Interviewer: The target is a DUF952 domain-containing protein: MSASEIYKIINKDEWAAAEAAGVFKGASIDLTDGYIHFSTPAQAPETAALHFTGQEGLLLVSVSTDALGDALKWEASRGGDLFPHLYAPLEMSHVTRVDDLPVGTDGKHLFPAHVAAVGESS

The starting nanobody, numbered sequentially, is: QVQLVESGGGLVQAGGSLRLSCAASGYTDSILSIGWFRQAPGKEREGVAAMMTIGDVTLYADSVKGRFTISRDKGKNTVYLQMDSLKPEDTATYYCAAKAEIGGVVGEWQWGQGTQVTVSS

Modelled complex:
């Protein structure tokens, strides 16, 4: 279940603040659980659909799992699937790319093509 | 298991301050997250402030940002919640909670017994 890249969906203003600080410390939901929530390539569209439908001004932040080391834990969450949880701040140096995550006409977000490609890499 | 003991609660007037303490023992080097939750009668428990021990990174609920500060002593066995500019809406039982990795598995939140904070108008 381990993916080579994982993703955070985040508001542009919140991410700009993290970039200015050099570190992302977590969003409000991350407080409740005590870790930073991420999604795999397969999970990211569902995460957007469940929690972000219709929201504009979002970014998709890509992070290499190798960069995160032992602080990244794969834990069962809603539905029993394993989700990547980071028990540490996200350093800007661990981010591989940042893409716009625009909303389409049906309210669903339009994921960059590389998200599917990462899920197919061996 | 991690043992957590809260102290410092009490009755305070609106606009006042309190400092809560949480003494941790057992598996303290394995704690990954530690923080404060609160629960008012008839409401669900909500997160107030937390710290990830890697990097000493702090997070706050929007309702307390700028008023509450989580911190810890250098020994990392005591975590504090400084509560300033208290409002009647802050009245709740405050719980210290921690997640620790034991045997390669991160457990669920382990909870203290709670300390009462009452803010009078």
């Amino acid at each position: 279940m381990s993916a080579s890249e994982i993703y955070k969906i985040i508001n542009k203003d919140e991410w700009a603040a993290a970039e200015a600080a050099g570190v992302f410390k977590g969003a409000s939901i991350d407080l409740t659980d005590g870790y930073i929530h991420f999604s795999t390539p397969a999970q990211a569209p569902e995460t957007a659909a469940l929690h972000f439908t219709g929201q504009e001004g979002l970014l998709l932040v890509s992070v290499s799992t190798d960069a995160l080391g032992d602080a990244l834990k794969w834990e069962a969450s809603r539905g029993g699937d394993l989700f990547p949880h980071l028990y540490a701040p996200l350093e800007m140096s661990h981010v591989t790319r940042v893409d716009d995550l625009p909303v389409g006409t049906d309210g669903k977000h339009l994921f960059p093509a590389h998200v599917a490609a990462v899920g197919e890499s061996s | 298991q991690v043992q957590l003991v809260e102290s410092g609660g009490g009755l305070v007037q609106a606009g006042g301050s309190l400092r809560l303490s949480c003494a941790a023992s057992g598996y303290t080097d394995s704690i990954l997250s530690i923080g404060w939750f609160r629960q008012a009668p008839g409401k669900e428990r909500e997160g107030v402030a937390a710290m990830m021990t890697i990097g000493d990174v702090t997070l706050y609920a929007d309702s307390v940002k700028g008023r509450f500060t989580i911190s810890r002593d250098k020994g990392k066995n005591t975590v504090y919640l400084q509560m300033d500019s208290l409002k009647p809406e802050d009245t709740a039982t405050y719980y210290c909670a921690a997640k620790a990795e034991i045997g390669g598995v991160v457990g669920e939140w382990q909870w203290g017994q709670g300390t009462q904070v009452t803010v009078s108008s």

All structures and binding effects here come from computation, not measurement.

The first trial puts asparagine in place of Leu59 in CDR2, with histidine for Lys99 and glutamine for Gly107 in CDR3. What do the originals touch?

Designer: Leu59 rests against target Lys25, Gly26, Asp30 and Leu31, Lys99 hydrogen-bonds to the target's Asp33 backbone, and Gly107 has no steady partner. The variant scores above the start and becomes the running best. Asn59 bonds to the target's Gly26 backbone, while His99 keeps the Asp33 bond and adds contact with target Gly34 and Tyr87. Either might help; Gln107 finds no lasting partner.

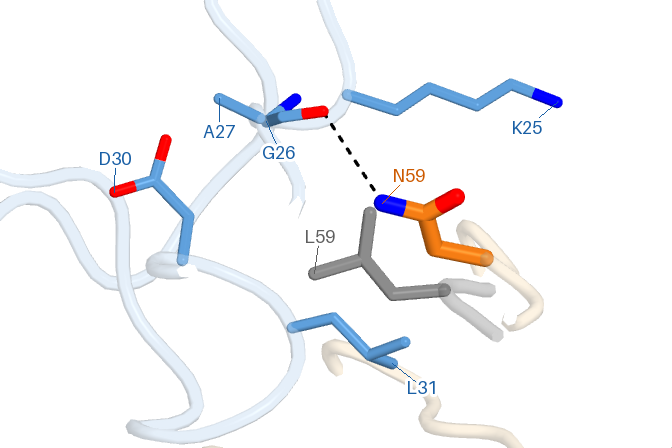
Asparagine (orange) in place of Leu59 (gray), near target Lys25, Gly26, Asp30 and Leu31 (blue). In every panel, a dashed line is a polar contact in that particular model; only those that persist from model to model count as bonds in the text.

Interviewer: What about valine in place of Ala50 and leucine in place of Val106?

Designer: Ala50, in CDR2, grazes target Leu31; Val106, in CDR3, lies against target Lys73 and Tyr87. The pair is predicted to be harmful. Val50 reaches target Thr32 and Leu106 adds target Glu75, but the binder's His99 loses its backbone bond and framework Phe37 leaves Thr32. The extra bulk may disturb the fit.

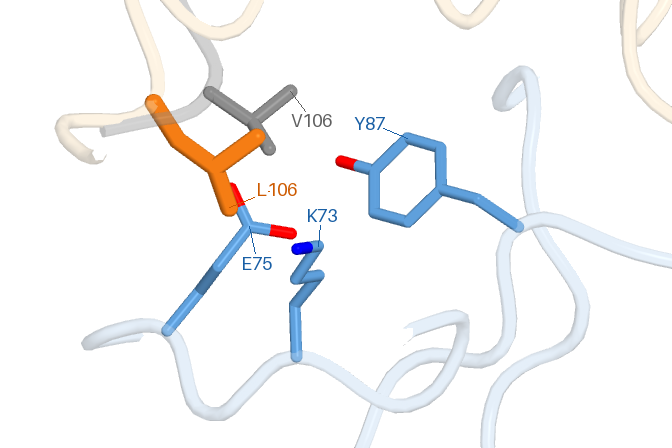
Leucine in place of Val106, with target Lys73, Glu75 and Tyr87.

Interviewer: Suppose that leucine at 106 comes with tyrosine in place of Glu101?

Designer: Glu101, in CDR3, forms a salt bridge with target Lys73, which Val106 also touches. Predicted affinity is far lower, and no reliable pose emerges. Tyrosine cannot supply the negative charge, a plausible cost, though Leu106 may share the blame.

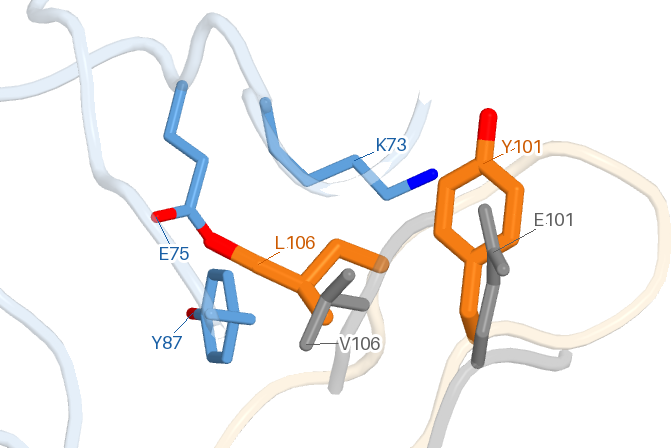
Leucine at 106 and tyrosine at 101, with target Lys73, Glu75 and Tyr87.

Interviewer: Next comes alanine in place of Thr58, with lysine in place of His99.

Designer: Thr58, in CDR2, only brushes target Lys25; His99 holds the target's Asp33 backbone and touches Gly34 and Tyr87. This is a predicted gain, and both changes enter the running best. Lys99 keeps only the backbone bond, Ala58 remains marginal, and binder Asn59 now meets target Leu31. The contacts offer no clear explanation.

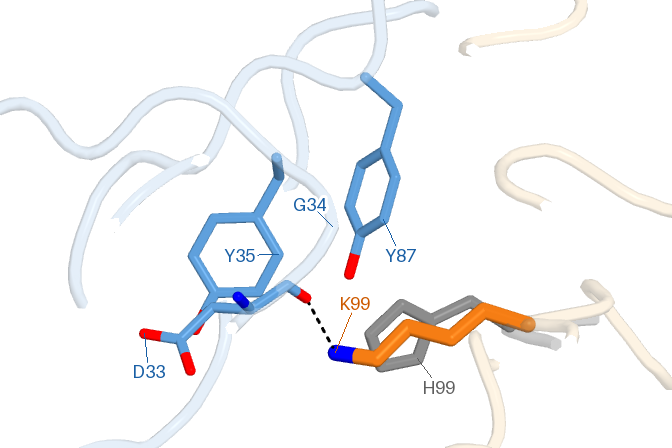
Lysine in place of His99, near target Asp33, Gly34 and Tyr87.

Interviewer: And tyrosine in place of Asn59, with serine in place of Lys99?

Designer: Each original bonds to the target's backbone, Asn59 at Gly26 and Lys99 at Asp33. The variant scores far below the running best, with no dependable pose. Serine may be too short to reach Asp33, and tyrosine may suit the Gly26 loop poorly.

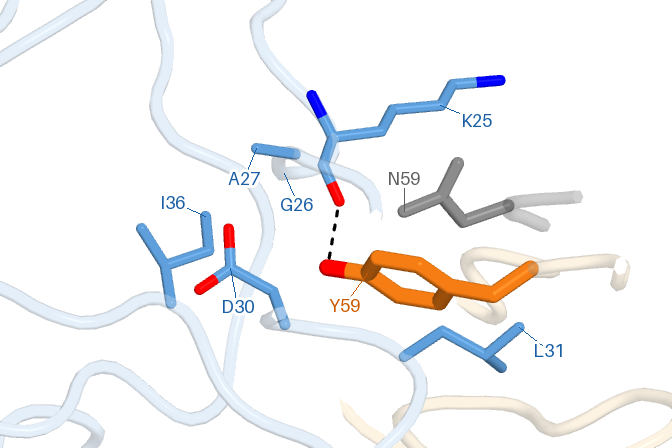
Tyrosine in place of Asn59, near target Lys25, Gly26 and Leu31.

Interviewer: Another trial combines tyrosine at 59 with leucine in place of Ile54 and isoleucine in place of Ala58.

Designer: In CDR2, Ile54 touches target Ala88, Ala58 skims Lys25, and Asn59 holds Gly26. The predicted loss is large. Leu54 keeps Ala88 and Ile58 has no steady contact. Tyr59 covers more of the target's loop but bonds to the Lys25 backbone instead of Gly26, so broader contact apparently need not mean a better fit.

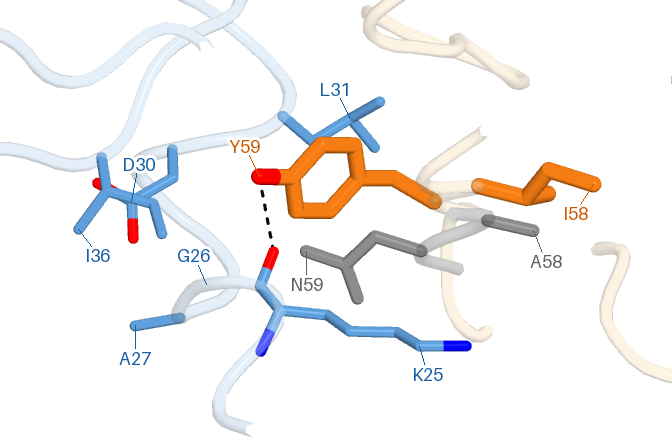
Tyrosine at 59 and isoleucine at 58, near target Lys25, Gly26, Asp30 and Leu31.

Interviewer: How about aspartate in place of Asn59 and valine in place of Lys99?

Designer: These again replace the partners of the target's Gly26 and Asp33 backbone. Together they are predicted to be very harmful. Both bonds vanish as the new residues make only glancing contact, and binder Trp109 loses its bond to target Thr32. Neither new side chain normally donates a hydrogen bond, which may matter here.

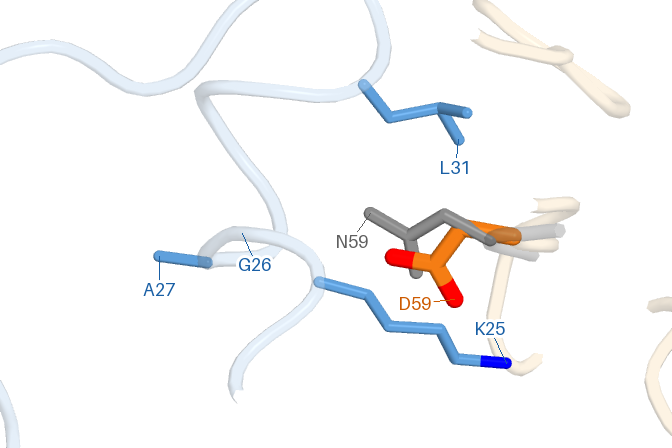
Aspartate in place of Asn59, near target Lys25, Gly26 and Leu31.

Interviewer: Now take proline in place of Leu32, lysine in place of Met52 and arginine in place of Lys99.

Designer: Leu32, in CDR1, leans on target Tyr87. Met52, in CDR2, nestles against target Ile36, Tyr87 and Ala88, while Lys99 holds Asp33. The trio scores far below the running best, and its placement is uncertain. Lysine may bring charge into a hydrophobic patch, and proline may distort CDR1.

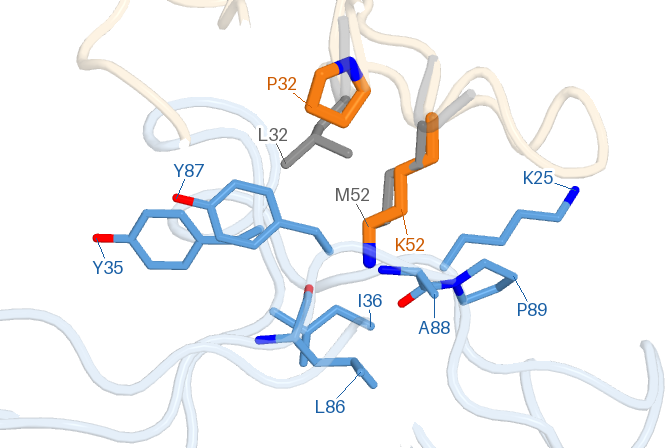
Lysine at 52 and proline at 32, laid onto the earlier design's pose, near target Ile36, Tyr87 and Ala88.

Interviewer: What happens with tyrosine in place of Ser33 and asparagine in place of Trp109?

Designer: Ser33, in CDR1, bonds to the target's Gly34 backbone. Trp109, in CDR3, bonds to the target's Thr32 backbone and lies against Asp33 and Gly34. The pair is predicted to be harmless, scoring about level, and is not kept. Tyr33 still touches Gly34 but bonds to the target's Leu31 backbone, while Asn109 has no steady contact. Perhaps one ring compensates for the other.

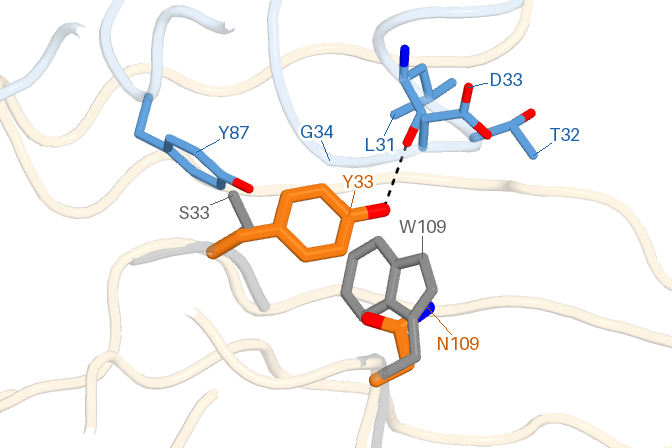
Tyrosine at 33 and asparagine at 109, near target Leu31, Thr32, Asp33 and Gly34.

Interviewer: And phenylalanine in place of Leu32, with leucine in place of Ser33?

Designer: Leu32 touches target Tyr87, and Ser33 holds the Gly34 backbone. A large predicted loss follows, without a trustworthy pose. Leucine lacks the hydroxyl that serine and tyrosine offer, and phenylalanine may crowd Tyr87; both are only inferences.

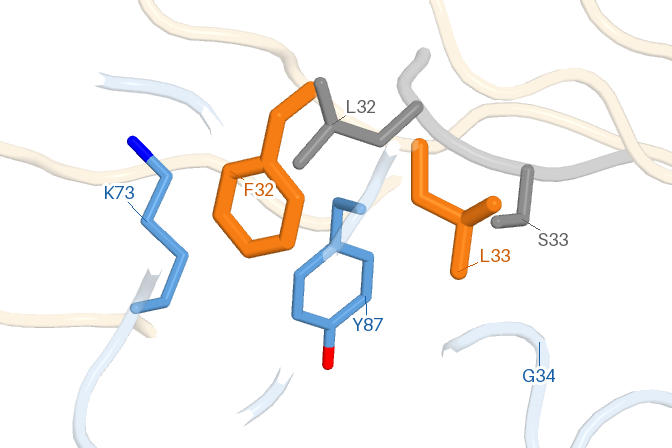
Leucine at 33 and phenylalanine at 32, with target Gly34, Lys73 and Tyr87.

Interviewer: Consider isoleucine in place of Leu32, leucine in place of Met52 and aspartate in place of Asn59.

Designer: Leu32 and Met52 share target Tyr87, Met52 also meets Ile36 and Ala88, and Asn59 holds Gly26. Predicted affinity is essentially unchanged, so the running best stands. The hydrophobic replacements preserve those contacts, and Leu52 adds target Ile29. Asp59 bonds to the target's Ser28 and Ile29 backbone, suggesting that aspartate is tolerable when it finds other partners.

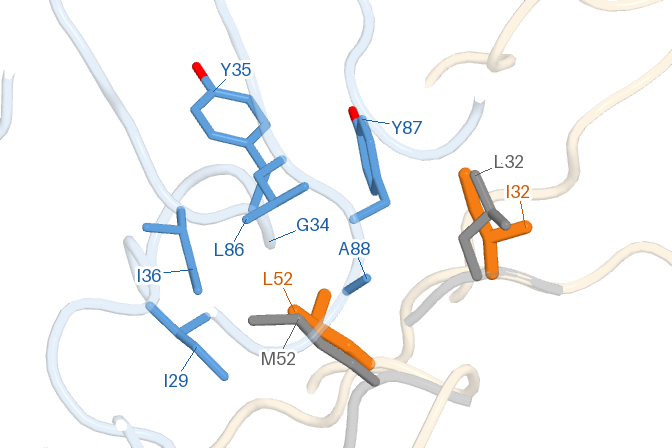
Leucine at 52 and isoleucine at 32, near target Ile29, Ile36, Tyr87 and Ala88.

Interviewer: What of tryptophan in place of Asn59 and lysine in place of Val106?

Designer: Asn59 meets target Gly26 and Leu31; Val106 meets Lys73 and Tyr87. This variant scores far below the running best. The pose shifts, with Trp59 against target Ser28 and Leu31, and Lys106 forming a salt bridge with target Glu75 and a hydrogen bond with Tyr87. Those links seemingly cannot offset the lost bonds to the target's Gly26 and Gly34.

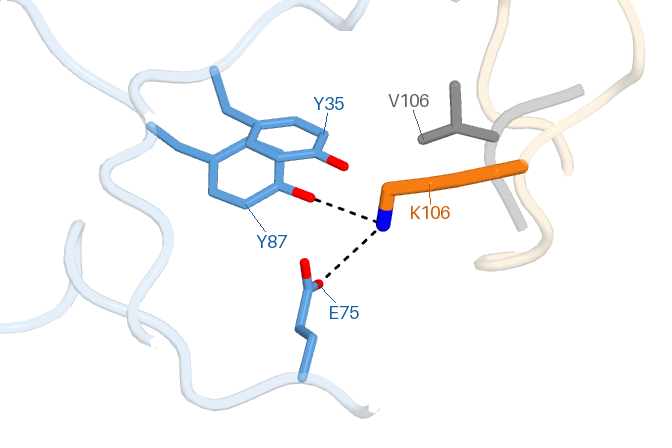
Lysine in place of Val106, with the old binder laid onto the new pose, near target Tyr35, Glu75 and Tyr87.

Interviewer: Then comes methionine in place of Ile54, with leucine in place of Asn59.

Designer: Ile54 sits against target Ala88, and Asn59 bonds to Gly26. Predicted affinity is lower. Met54 moves to target Ala71, while Leu59 regains its starting contacts without the hydrogen bond. That fits a preference for asparagine, although Met54 could also be responsible.

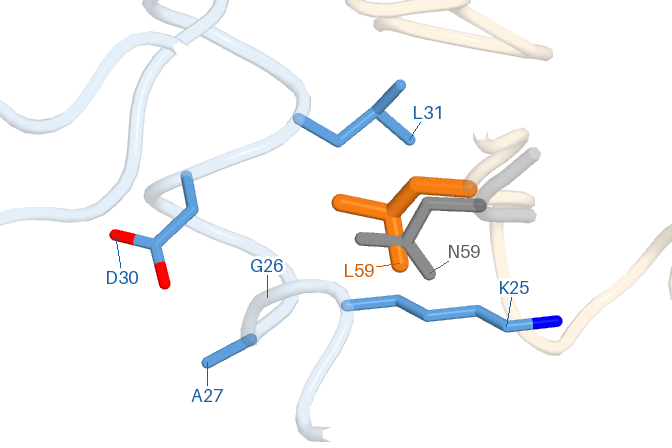
Leucine in place of Asn59, near target Lys25, Gly26, Asp30 and Leu31.

Interviewer: How do valine in place of Leu32, aspartate in place of Ala50 and isoleucine in place of Val106 fare?

Designer: Leu32 touches target Tyr87, Ala50 grazes Leu31, and Val106 meets Lys73 and Tyr87. The combination is predicted to be very harmful. Val32 and Ile106 retain their partners, and Ile106 adds target Glu75. Asp50 presses against hydrophobic target Leu31, so a poorly solvated charge is one possible cause.

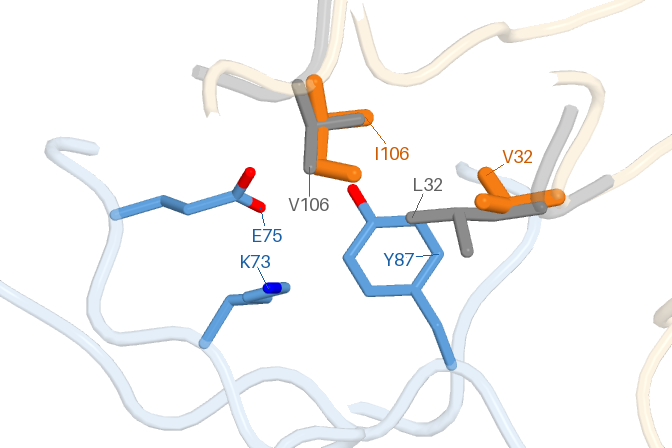
Isoleucine at 106 and valine at 32, with target Lys73, Glu75 and Tyr87.

Interviewer: And threonine in place of Ser33, with histidine in place of Lys99?

Designer: The originals bond to the target's backbone at Gly34 and Asp33, respectively. The pair is predicted to be helpful and joins the running best. Both bonds survive, and His99 again touches target Gly34 and Tyr87. Threonine's methyl group may improve the fit. Swaps between lysine and histidine have accompanied predicted gains in both directions, so neither is clearly superior.

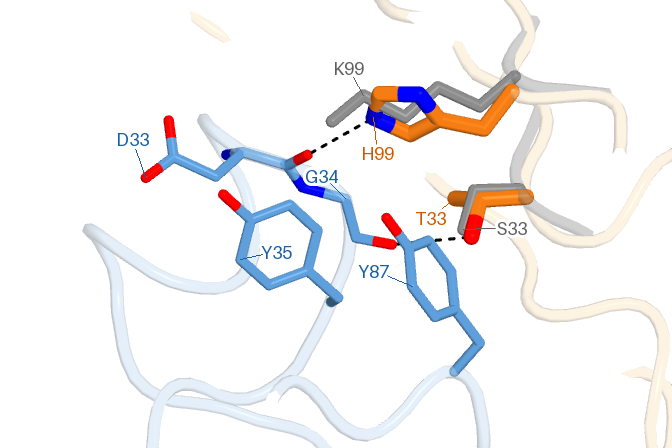
Histidine at 99 and threonine at 33, near target Asp33, Gly34 and Tyr87.

Interviewer: What about aspartate in place of Asn59, tryptophan in place of Glu101 and arginine in place of Trp109?

Designer: Asn59 now bonds to the target's Lys25 and Gly26 backbone. Glu101 pairs with target Lys73, though near the like-charged Asp70, and Trp109 holds Thr32. The result is a large predicted loss. Arg109 bonds to the target's Thr32 and Asp33 backbone, but Asp59 and Trp101 merely touch Lys25 and Lys73, respectively. Losing their polar links probably outweighs arginine's contribution.

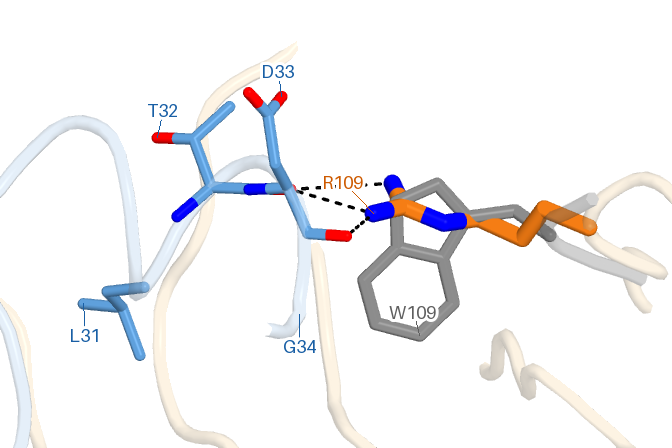
Arginine in place of Trp109, near target Thr32, Asp33 and Gly34.

Interviewer: Which design is best overall?

Designer: The one carrying Thr33, Ala58, Asn59, His99 and Gln107, which scores far above the start and has a confidently predicted interface: QVQLVESGGGLVQAGGSLRLSCAASGYTDSILTIGWFRQAPGKEREGVAAMMTIGDVANYADSVKGRFTISRDKGKNTVYLQMDSLKPEDTATYYCAAHAEIGGVVQEWQWGQGTQVTVSS

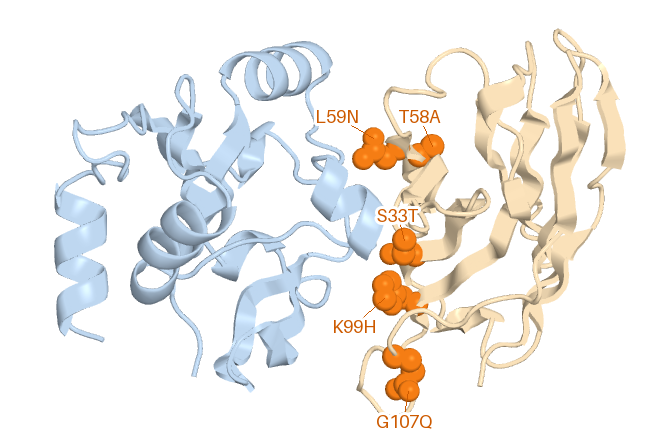
The final complex, with the target pale blue, the binder pale orange and side chains differing from the start as orange spheres.

Interviewer: What does this target want from a binder?

Designer: The predictions favor polar side chains that reach its backbone: asparagine at binder position 59 for target Lys25 and Gly26, threonine or serine at 33 for Gly34, and histidine or lysine at 99 for Asp33. They favor moderately sized hydrophobic residues at binder positions 32, 52, 54 and 106 around target Tyr87 and Ala88, and glutamate at 101 opposite Lys73. Binder Phe37 and Val57 add packing, as does Trp109, which appears replaceable alongside Tyr33.

They argue against large rings at 59, charge at 50 or 52, anything larger than valine at 106, and giving up the backbone bond at 99. Because the changes always come in groups, each individual preference remains an inference.